Designing a minibinder for HybE

The target is HybE, a [NiFe]-hydrogenase assembly chaperone from Sutterellaceae. Its binding site combines largely hydrophobic strands with loops rich in proline and charged residues.

Target sequence: MEIKPVELVRKPKPFDRDEAARAYNRSHTGQTPRPVFIREEGRLRVFQQDPAPFYEAGFREILATRMRGLPILNPRMNVKVLPFKRIGPHWFGVAVTPWSVQAVLACGDKARWKPVAAGAEIDIPLPSGPFTFLGVADSVLGQYLMCSLKSPVTDFADQAAAEAFAGVCLQLMLSKKKEDVPEDEPGEKLTPARPVKPAKSLSDPVTRRALFSDFTDGGADESH

Starting binder, 64 residues with two helices: MYENYTLEELDERWEAARKKYKKLKKKKKKTKSKKERKKIEKEMKKLRDEMIDLRIEIFFKKYF

Here is the predicted structure of the unmutated complex.
Amino acid sequence: MEIKPVELVRKPKPFDRDEAARAYNRSHTGQTPRPVFIREEGRLRVFQQDPAPFYEAGFREILATRMRGLPILNPRMNVKVLPFKRIGPHWFGVAVTPWSVQAVLACGDKARWKPVAAGAEIDIPLPSGPFTFLGVADSVLGQYLMCSLKSPVTDFADQAAAEAFAGVCLQLMLSKKKEDVPEDEPGEKLTPARPVKPAKSLSDPVTRRALFSDFTDGGADESH
Amino acid sequence: MYENYTLEELDERWEAARKKYKKLKKKKKKTKSKKERKKIEKEMKKLRDEMIDLRIEIFFKKYF
């Protein structure tokens, strides 16, 4: 296998995390139609054990409702969420859906979790290095962070290929790298995350686009 | 493993591991015995893994 995990995850661009959160909140002040199965939007769920069954059920509901019939779906794929691993006080896992393979960071300790506005970016240090995650506030799944690993997924021949890809991604993202440790402490102060308003439902077209593609298909990160 | 450590304690452990790692890296360059170099590499790996874990804990305690 020659999959290069770093190439599968978009590299962070210089950005102001707090400004991104503010811009997202400014653009999402209106109301959108809600699906019939709306639950508590923006709820932060705190998991004491592996969240995979929760996310698997939630993604299946999303597939059966707001994703039903969309042309971006790979009809040879299903929902599968790999068992999560602990990362710091939280949970890290990879989800396979017919529209994407994505990494998920889910809350394991409410006291150590600060809200990230839907669509806002934050760099999370994983054992293999930093990855850019987006805040999500979903009517089915609640609040979590996501990192797109592959979108679209139309070129997977079957579910087994997609699950194998997801397993490699999980393994590589959690593998401690060989490269030298930094000589300087990584203690440069990040801009503190601002308190954020609950994000709108994933039925919001902008929020939905942010979750599926990490954004604009006109960027330099087009790499199908 | 680190949930009860303060930021100061995490920083102290990170800095101690970094200094020891640097000393071992220097020692490895001057060591000709293959057996002894492997011992040094094993200890360096333990320190690197510890520093990675500490960096993650510091991030979630300090920023998240």
């Amino acid at each position: 296998m020659e999959i290069k995990p770093v190439e599968l995850v978009r590299k962070p661009k210089p950005f102001d995390r707090d400004e991104a959160a503010r811009a997202y909140n400014r653009s999402h002040t209106g109301q959108t139609p809600r699906p019939v199965f709306i639950r508590e939007e923006g709820r932060l769920r705190v998991f004491q054990q592996d969240p995979a069954p929760f996310y698997e059920a939630g993604f299946r509901e999303i597939l059966a409702t707001r994703m039903r019939g969309l042309p971006i779906l790979n009809p040879r794929m299903n929902v599968k969420v790999l068992p999560f691993k602990r990362i710091g006080p939280h949970w890290f896992g990879v989800a396979v859906t017919p529209w994407s393979v994505q990494a998920v960071l889910a809350c394991g300790d409410k006291a150590r979790w600060k809200p990230v506005a839907a669509g806002a970016e934050i760099d999370i240090p994983l054992p293999s290095g930093p990855f850019t995650f987006l805040g999500v506030a979903d009517s089915v799944l609640g609040q979590y962070l996501m990192c797109s690993l592959k979108s679209p997924v139309t070129d997977f021949a079957d579910q087994a290929a997609a699950e194998a890809f997801a397993g490699v991604c999980l393994q590589l993202m959690l593998s401690k790298k060989k490269e030298d440790v930094p000589e300087d402490e990584p203690g440069e102060k990040l801009t503190p995350a601002r308190p954020v308003k609950p994000a709108k439902s994933l039925s919001d077209p902008v929020t939905r686009r942010a979750l599926f593609s990490d954004f604009t298909d006109g960027g330099a990160d087009e790499s199908h | 493993m680190y949930e009860n450590y303060t930021l100061e304690e995490l920083d102290e452990r990170w800095e101690a591991a970094r200094k020891k790692y640097k000393k071992l890296k220097k020692k490895k360059k001057k060591t000709k015995s293959k057996k002894e170099r492997k011992k040094i590499e094993k200890e360096m790996k333990k320190l690197r893994d510890e520093m990675i874990d500490l960096r993650i804990e510091i991030f979630f305690k300090k920023y998240f």

All structures and binding outcomes here are computer predictions, not measurements. Each mutant is made from the parent sequence, the best binder so far.

1. Problem: Is p.Phe59Ile predicted to bind more tightly or more loosely than the parent sequence? Solution: Far more loosely. Phe59, on binder helix 2, rests against target Ile124 and Pro125, and the mutant cannot be placed reliably. This surface probably needs a broader side chain than isoleucine.

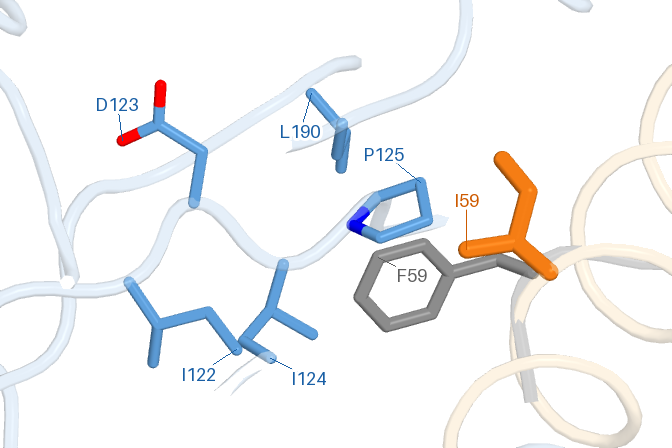
p.Phe59Ile overlaid on the parent pose near target Ile124 and Pro125, with the old side chain gray, the new one orange and target residues blue. Here and below, any dashes link polar atoms that lie close in one sampled model; the description keeps to bonds found in a majority of the models.

2. Problem: In the model, does p.Ile52Ala tighten or loosen the complex? Solution: It loosens it. Ile52, on binder helix 2, touches target Pro127 and Lys176, whereas alanine reaches only Lys176. The lost hydrophobic contact seems to outweigh a new backbone hydrogen bond between binder Glu3 and target Arg112.

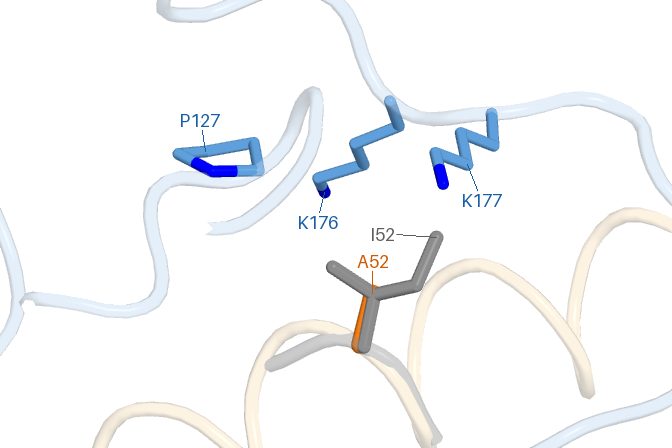
p.Ile52Ala beside target Pro127 and Lys176.

3. Problem: What affinity change is expected for p.Phe64Lys? Solution: A large decrease. The binder's terminal Phe64 nestles among target His90, Trp113, Ile122 and Leu145, with backbone hydrogen bonds to Trp113 and Lys114. Lysine leaves no dependable binding arrangement, plausibly because its charge suits this largely nonpolar pocket poorly.

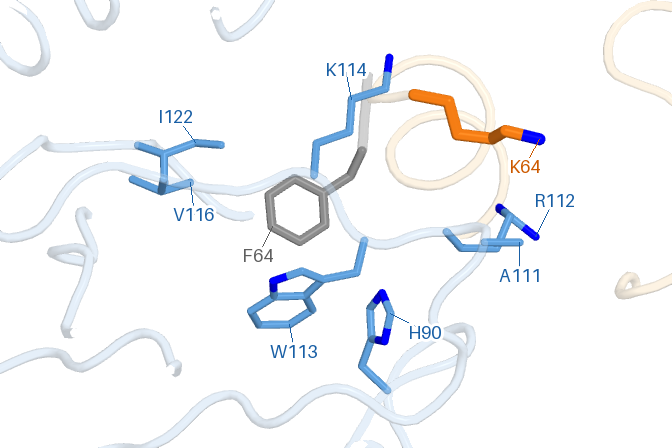
p.Phe64Lys overlaid on the parent pose near target His90, Trp113 and Ile122.

4. Problem: Is p.Trp14Phe with p.Asp49Tyr predicted to outperform the parent sequence? Solution: Yes, and both mutations are carried forward. On binder helix 1, Trp14 lies against target Asp184 and Pro186, while Phe14 only grazes Leu190. On helix 2, Tyr49 keeps aspartate's contact with target Lys176. The binder shifts, bringing its Tyr21 and Arg48 against target Pro186, and Arg48 hydrogen-bonds to the Lys176 backbone. This repositioning may explain the gain, but neither mutation can be credited alone.

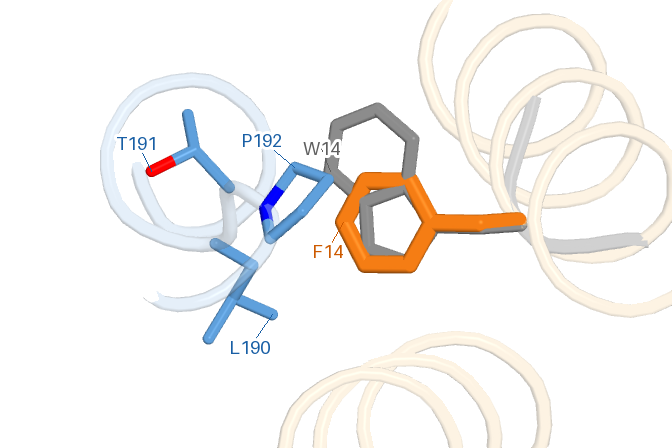
p.Trp14Phe near target Leu190, with the old binder overlaid on the new pose.

5. Problem: Is modelled binding enhanced by p.Met1Ser with p.Phe59Trp? Solution: Yes, and this mutant becomes the parent sequence. Binder position 1 makes no lasting contact in either form. Trp59 retains target Ile124 and Pro125, adds Leu190 and Ala193, and hydrogen-bonds to the Thr191 backbone. Its larger ring system, with an NH donor, offers a plausible explanation, although the mutations are not tested separately.

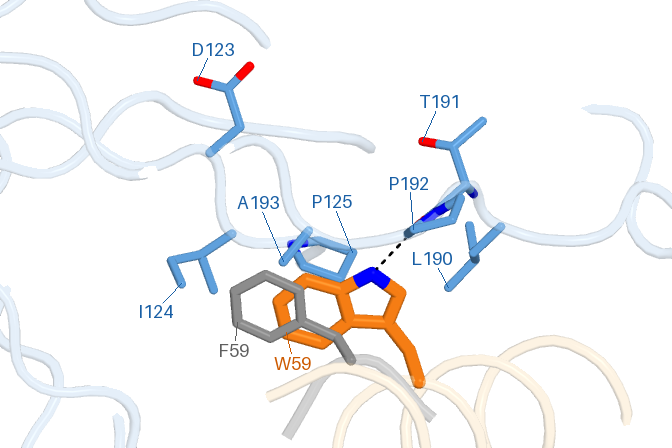
p.Phe59Trp among target Ile124, Pro125, Leu190, Thr191 and Ala193.

6. Problem: Is p.Arg48Leu with p.Trp59Val worth keeping? Solution: No, predicted binding declines sharply. Arg48, on binder helix 2, forms a salt bridge with target Asp184 and hydrogen bonds to the Lys176 and Asp184 backbones. Leucine's side chain can do neither, and valine lacks tryptophan's reach. The mutant's placement is uncertain, and either loss could be responsible.

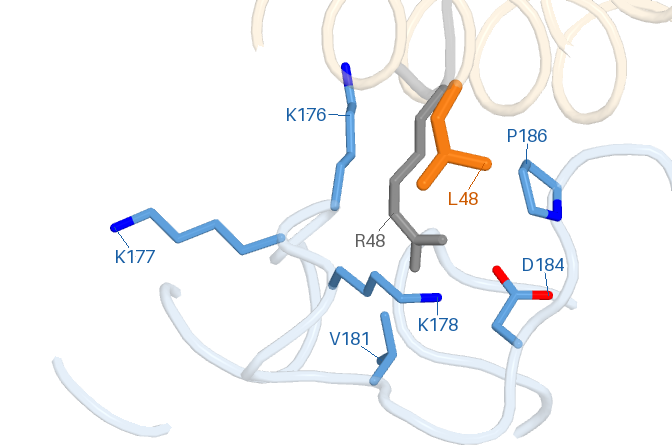
p.Arg48Leu overlaid on the parent pose near target Lys176 and Asp184.

7. Problem: Does the model bind p.Phe64Leu to the target more tightly or more loosely than the parent sequence? Solution: Much more loosely. Binder Phe64 contacts target His90, Trp113, Lys114, Ile122 and Ile124, but leucine keeps only Lys114 and loses the backbone hydrogen bond to it. Hydrophobicity alone apparently cannot replace the flat ring.

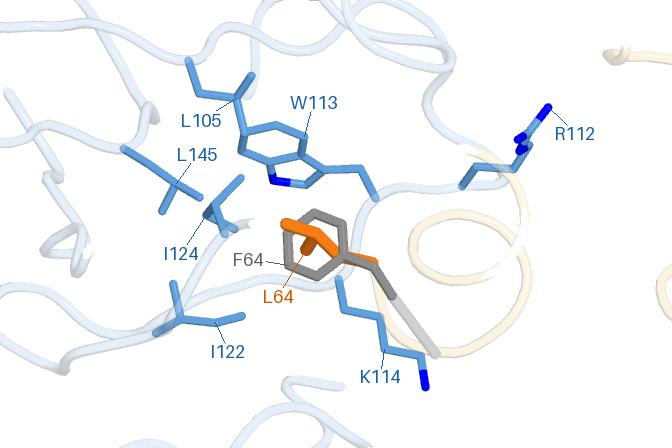
p.Phe64Leu near target Trp113, Lys114 and Ile122.

8. Problem: Does p.Phe60Met with p.Lys61Tyr tighten or loosen the computed complex? Solution: It loosens it greatly. Near the end of binder helix 2, Phe60 covers target Ile87, Pro89 and His90, while Lys61 meets target Arg112. No convincing complex emerges for the mutant. Flexible methionine may cover that patch poorly, though the bulky tyrosine could also contribute.

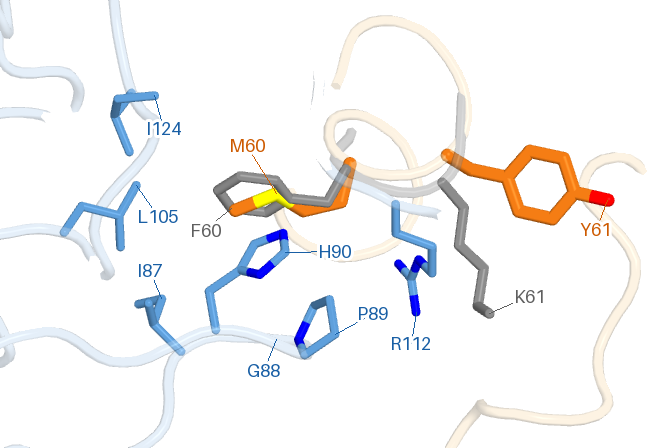
p.Phe60Met and p.Lys61Tyr near target Pro89, His90 and Arg112.

9. Problem: How is p.Phe64Asp expected to change affinity? Solution: It lowers it steeply. Aspartate gives up the ring's contacts around target Trp113 and Ile122 for a salt bridge with Arg112. The binder shifts, and its Phe14 and Arg18 lose target Gly187. The charge pair seems a poor exchange for a filled pocket.

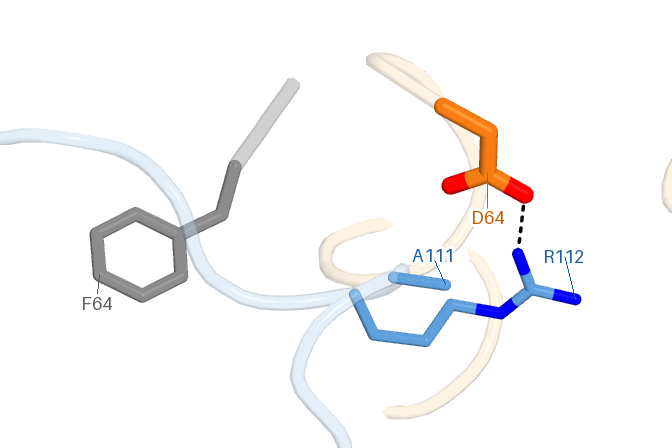
p.Phe64Asp near target Arg112, with the old binder overlaid on the new pose.

10. Problem: Does p.Trp59Thr outperform the parent sequence in predicted binding? Solution: No, it falls far short. Threonine touches target Pro125 and Pro192 but loses Ile124, Leu190, Ala193 and the hydrogen bond to Thr191, and the binder moves. As with isoleucine and valine, a small branched side chain appears unable to span this surface.

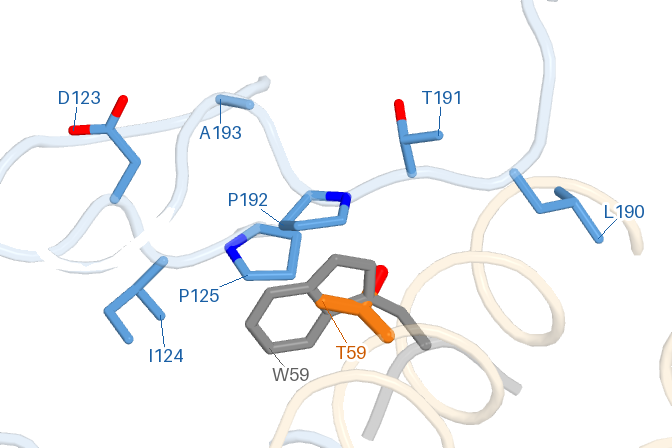
p.Trp59Thr near target Ile124, Pro125 and Pro192.

11. Problem: Does p.Lys61Ala enhance computed binding? Solution: Yes, and it joins the parent sequence. Both side chains touch target Arg112, but alanine removes a positive charge beside it, probably easing repulsion. Binder Tyr5 gains a backbone hydrogen bond to that arginine, and binder Phe64 trades target His90 for Val116.

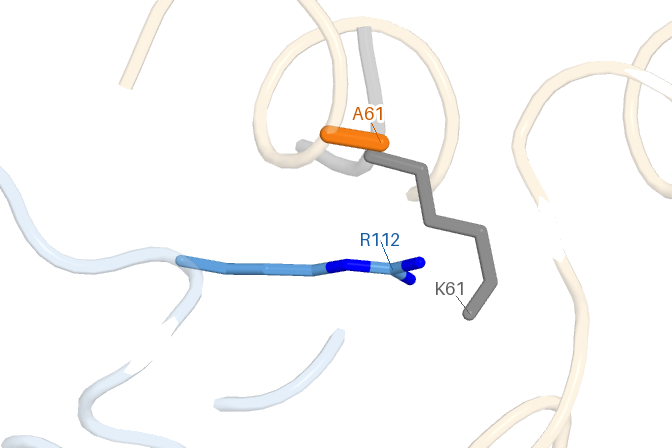
p.Lys61Ala beside target Arg112.

12. Problem: Is p.Ala61Leu with p.Phe64Ile worth adopting? Solution: No, modelled binding drops heavily. Binder position 61 still meets target Arg112. Ile64 also lies against Arg112, abandoning phenylalanine's contacts with target Trp113, Lys114, Val116 and Ile122. The vacated pocket is a likely cause, though an effect of Leu61 cannot be excluded.

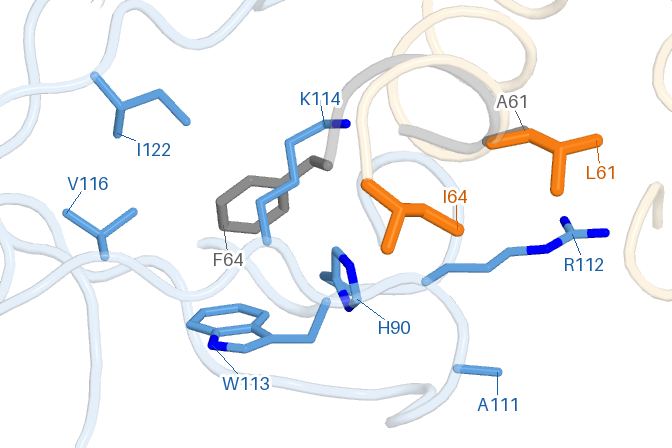
p.Ala61Leu and p.Phe64Ile near target Arg112, Trp113 and Ile122.

13. Problem: Is tighter or looser binding predicted for p.Asp53Tyr with p.Ile56Trp? Solution: Far looser. On binder helix 2, Asp53 forms a salt bridge with target Lys176, and Ile56 fits against target Leu126 and Pro127. The mutant finds no reliable fit, perhaps through loss of the charge pair, crowding by tryptophan, or both.

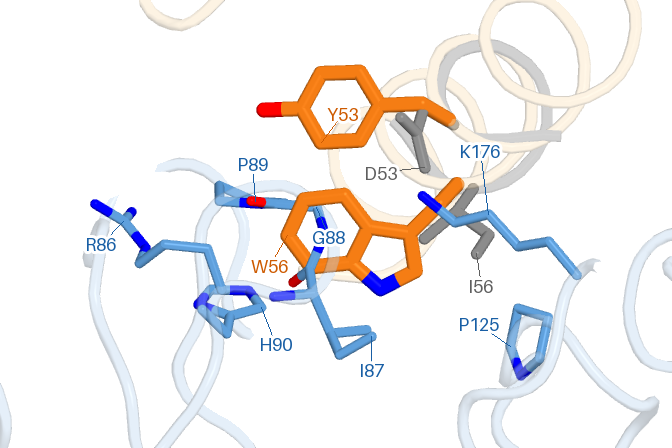
p.Asp53Tyr and p.Ile56Trp overlaid on the parent pose near target Ile87, Pro125 and Lys176.

14. Problem: In the model, does p.Thr6Asp with p.Ile52Ala tighten or loosen the complex? Solution: It loosens it greatly. Position 6, in a binder loop, only brushes target Arg112 before and after. Ala52 again loses target Pro127 and now scarcely reaches Lys176. The drop exceeds that for p.Ile52Ala alone, but the parent sequence also differs, so Asp6 is not necessarily the reason.

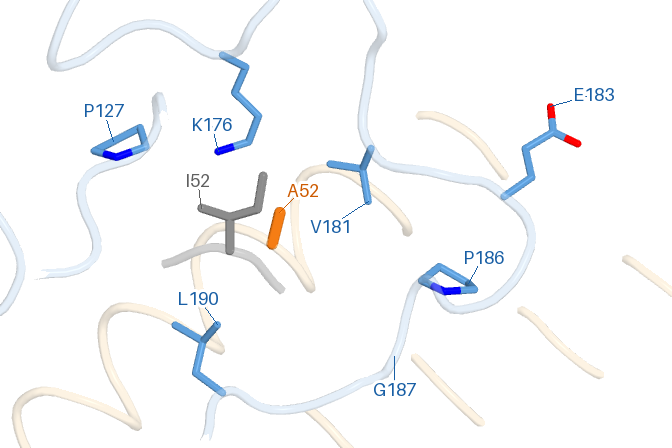
p.Ile52Ala near target Pro127, Lys176 and Pro186.

15. Problem: What is the expected affinity change for p.Ile52Ser with p.Arg55Val? Solution: A large decrease. Small, polar serine replaces the isoleucine that meets target Pro127 and Lys176. Valine replaces a helix 2 arginine that skims the target loop around Glu185 to Glu188. The mutant cannot be positioned with confidence. Lost packing at position 52 would fit the alanine results, but either mutation may matter.

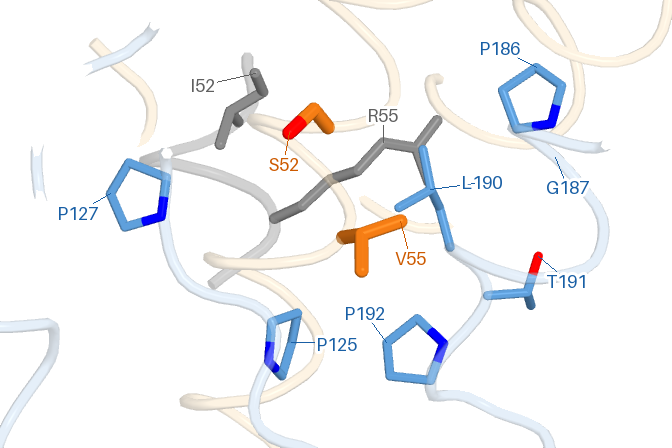
p.Ile52Ser and p.Arg55Val near target Pro127, Pro186 and Leu190.

16. Problem: Is p.Met51Lys with p.Phe64Met expected to outperform the parent sequence? Solution: No, it underperforms. On binder helix 2, position 51 exchanges contact with target Pro186 for a hydrogen bond to the Glu183 backbone. Met64 keeps target Trp113, Lys114 and Ile122 but loses Val116. Methionine may partly mimic the ring, which would explain a milder decline than in the other position 64 mutants.

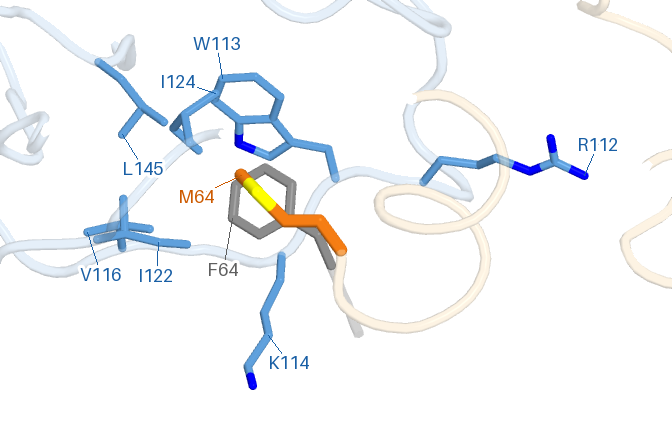
p.Phe64Met among target Trp113, Lys114, Val116 and Ile122.

17. Problem: Is predicted binding enhanced by p.Arg48His with p.Tyr49Asp? Solution: No, it is diminished. Binder His48 hydrogen-bonds to the backbone of target Lys177 instead of Lys176, keeps Lys178, and swaps Pro186 for Val181. Binder position 49, restored to aspartate, still touches target Lys176. Histidine's shorter reach may matter, but the contacts do not clearly explain the decline.

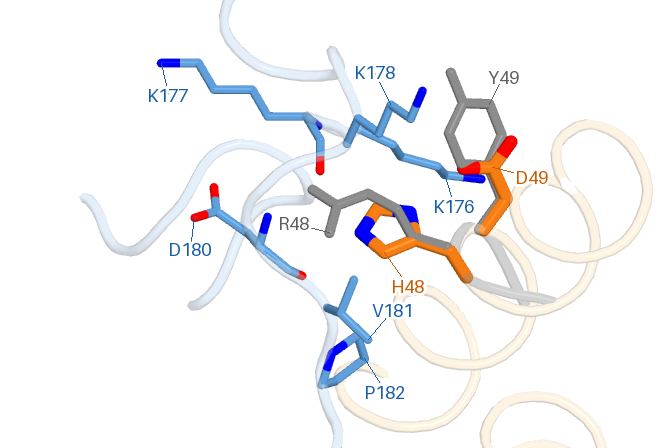
p.Arg48His and p.Tyr49Asp near target Lys176, Lys177 and Val181, with the old binder overlaid on the new pose.

18. Problem: Is p.Ile52His with p.Trp59Met worth retaining? Solution: No, computed binding falls sharply. In the parent sequence, Ile52 meets target Pro127 and Lys176, while Trp59 covers target Ile124, Pro125 and Ala193. The mutant has no trustworthy placement, possibly because histidine adds polarity at one patch while methionine covers less of the other.

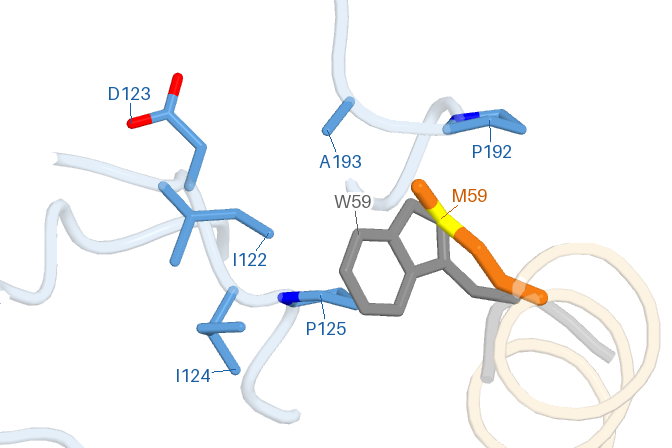
p.Trp59Met overlaid on the parent pose near target Ile124, Pro125 and Ala193.

The best design overall is mutant 11, carrying p.Met1Ser, p.Trp14Phe, p.Asp49Tyr, p.Phe59Trp and p.Lys61Ala. It is predicted to bind far better than the starting binder, and its interface is modelled with confidence.

Final sequence: SYENYTLEELDERFEAARKKYKKLKKKKKKTKSKKERKKIEKEMKKLRYEMIDLRIEIWFAKYF

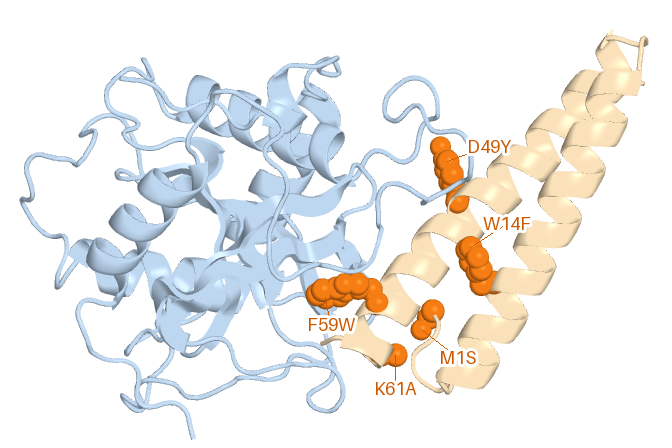
The final complex, with the target pale blue, the binder pale orange and side chains that differ from the start as orange spheres.

The predictions favor an interface carried by the binder's second helix and terminal residue. They prefer an aromatic at 59 over target Ile124 and Pro125, with tryptophan in the best design; phenylalanine at 64 beside target Trp113 and Ile122; and hydrophobic isoleucine at 52 against target Pro127. Beside target Arg112, small, neutral alanine is favored over lysine at 61.

Evidence from paired mutations, which is less certain, supports keeping binder Ile56 and Phe60 for nonpolar packing, Arg48 for backbone hydrogen bonding, and Tyr49 and acidic Asp53 beside target Lys176. The predictions argue against small or polar residues at binder position 52, nonaromatic residues at 59, and charged or branched aliphatic residues at 64.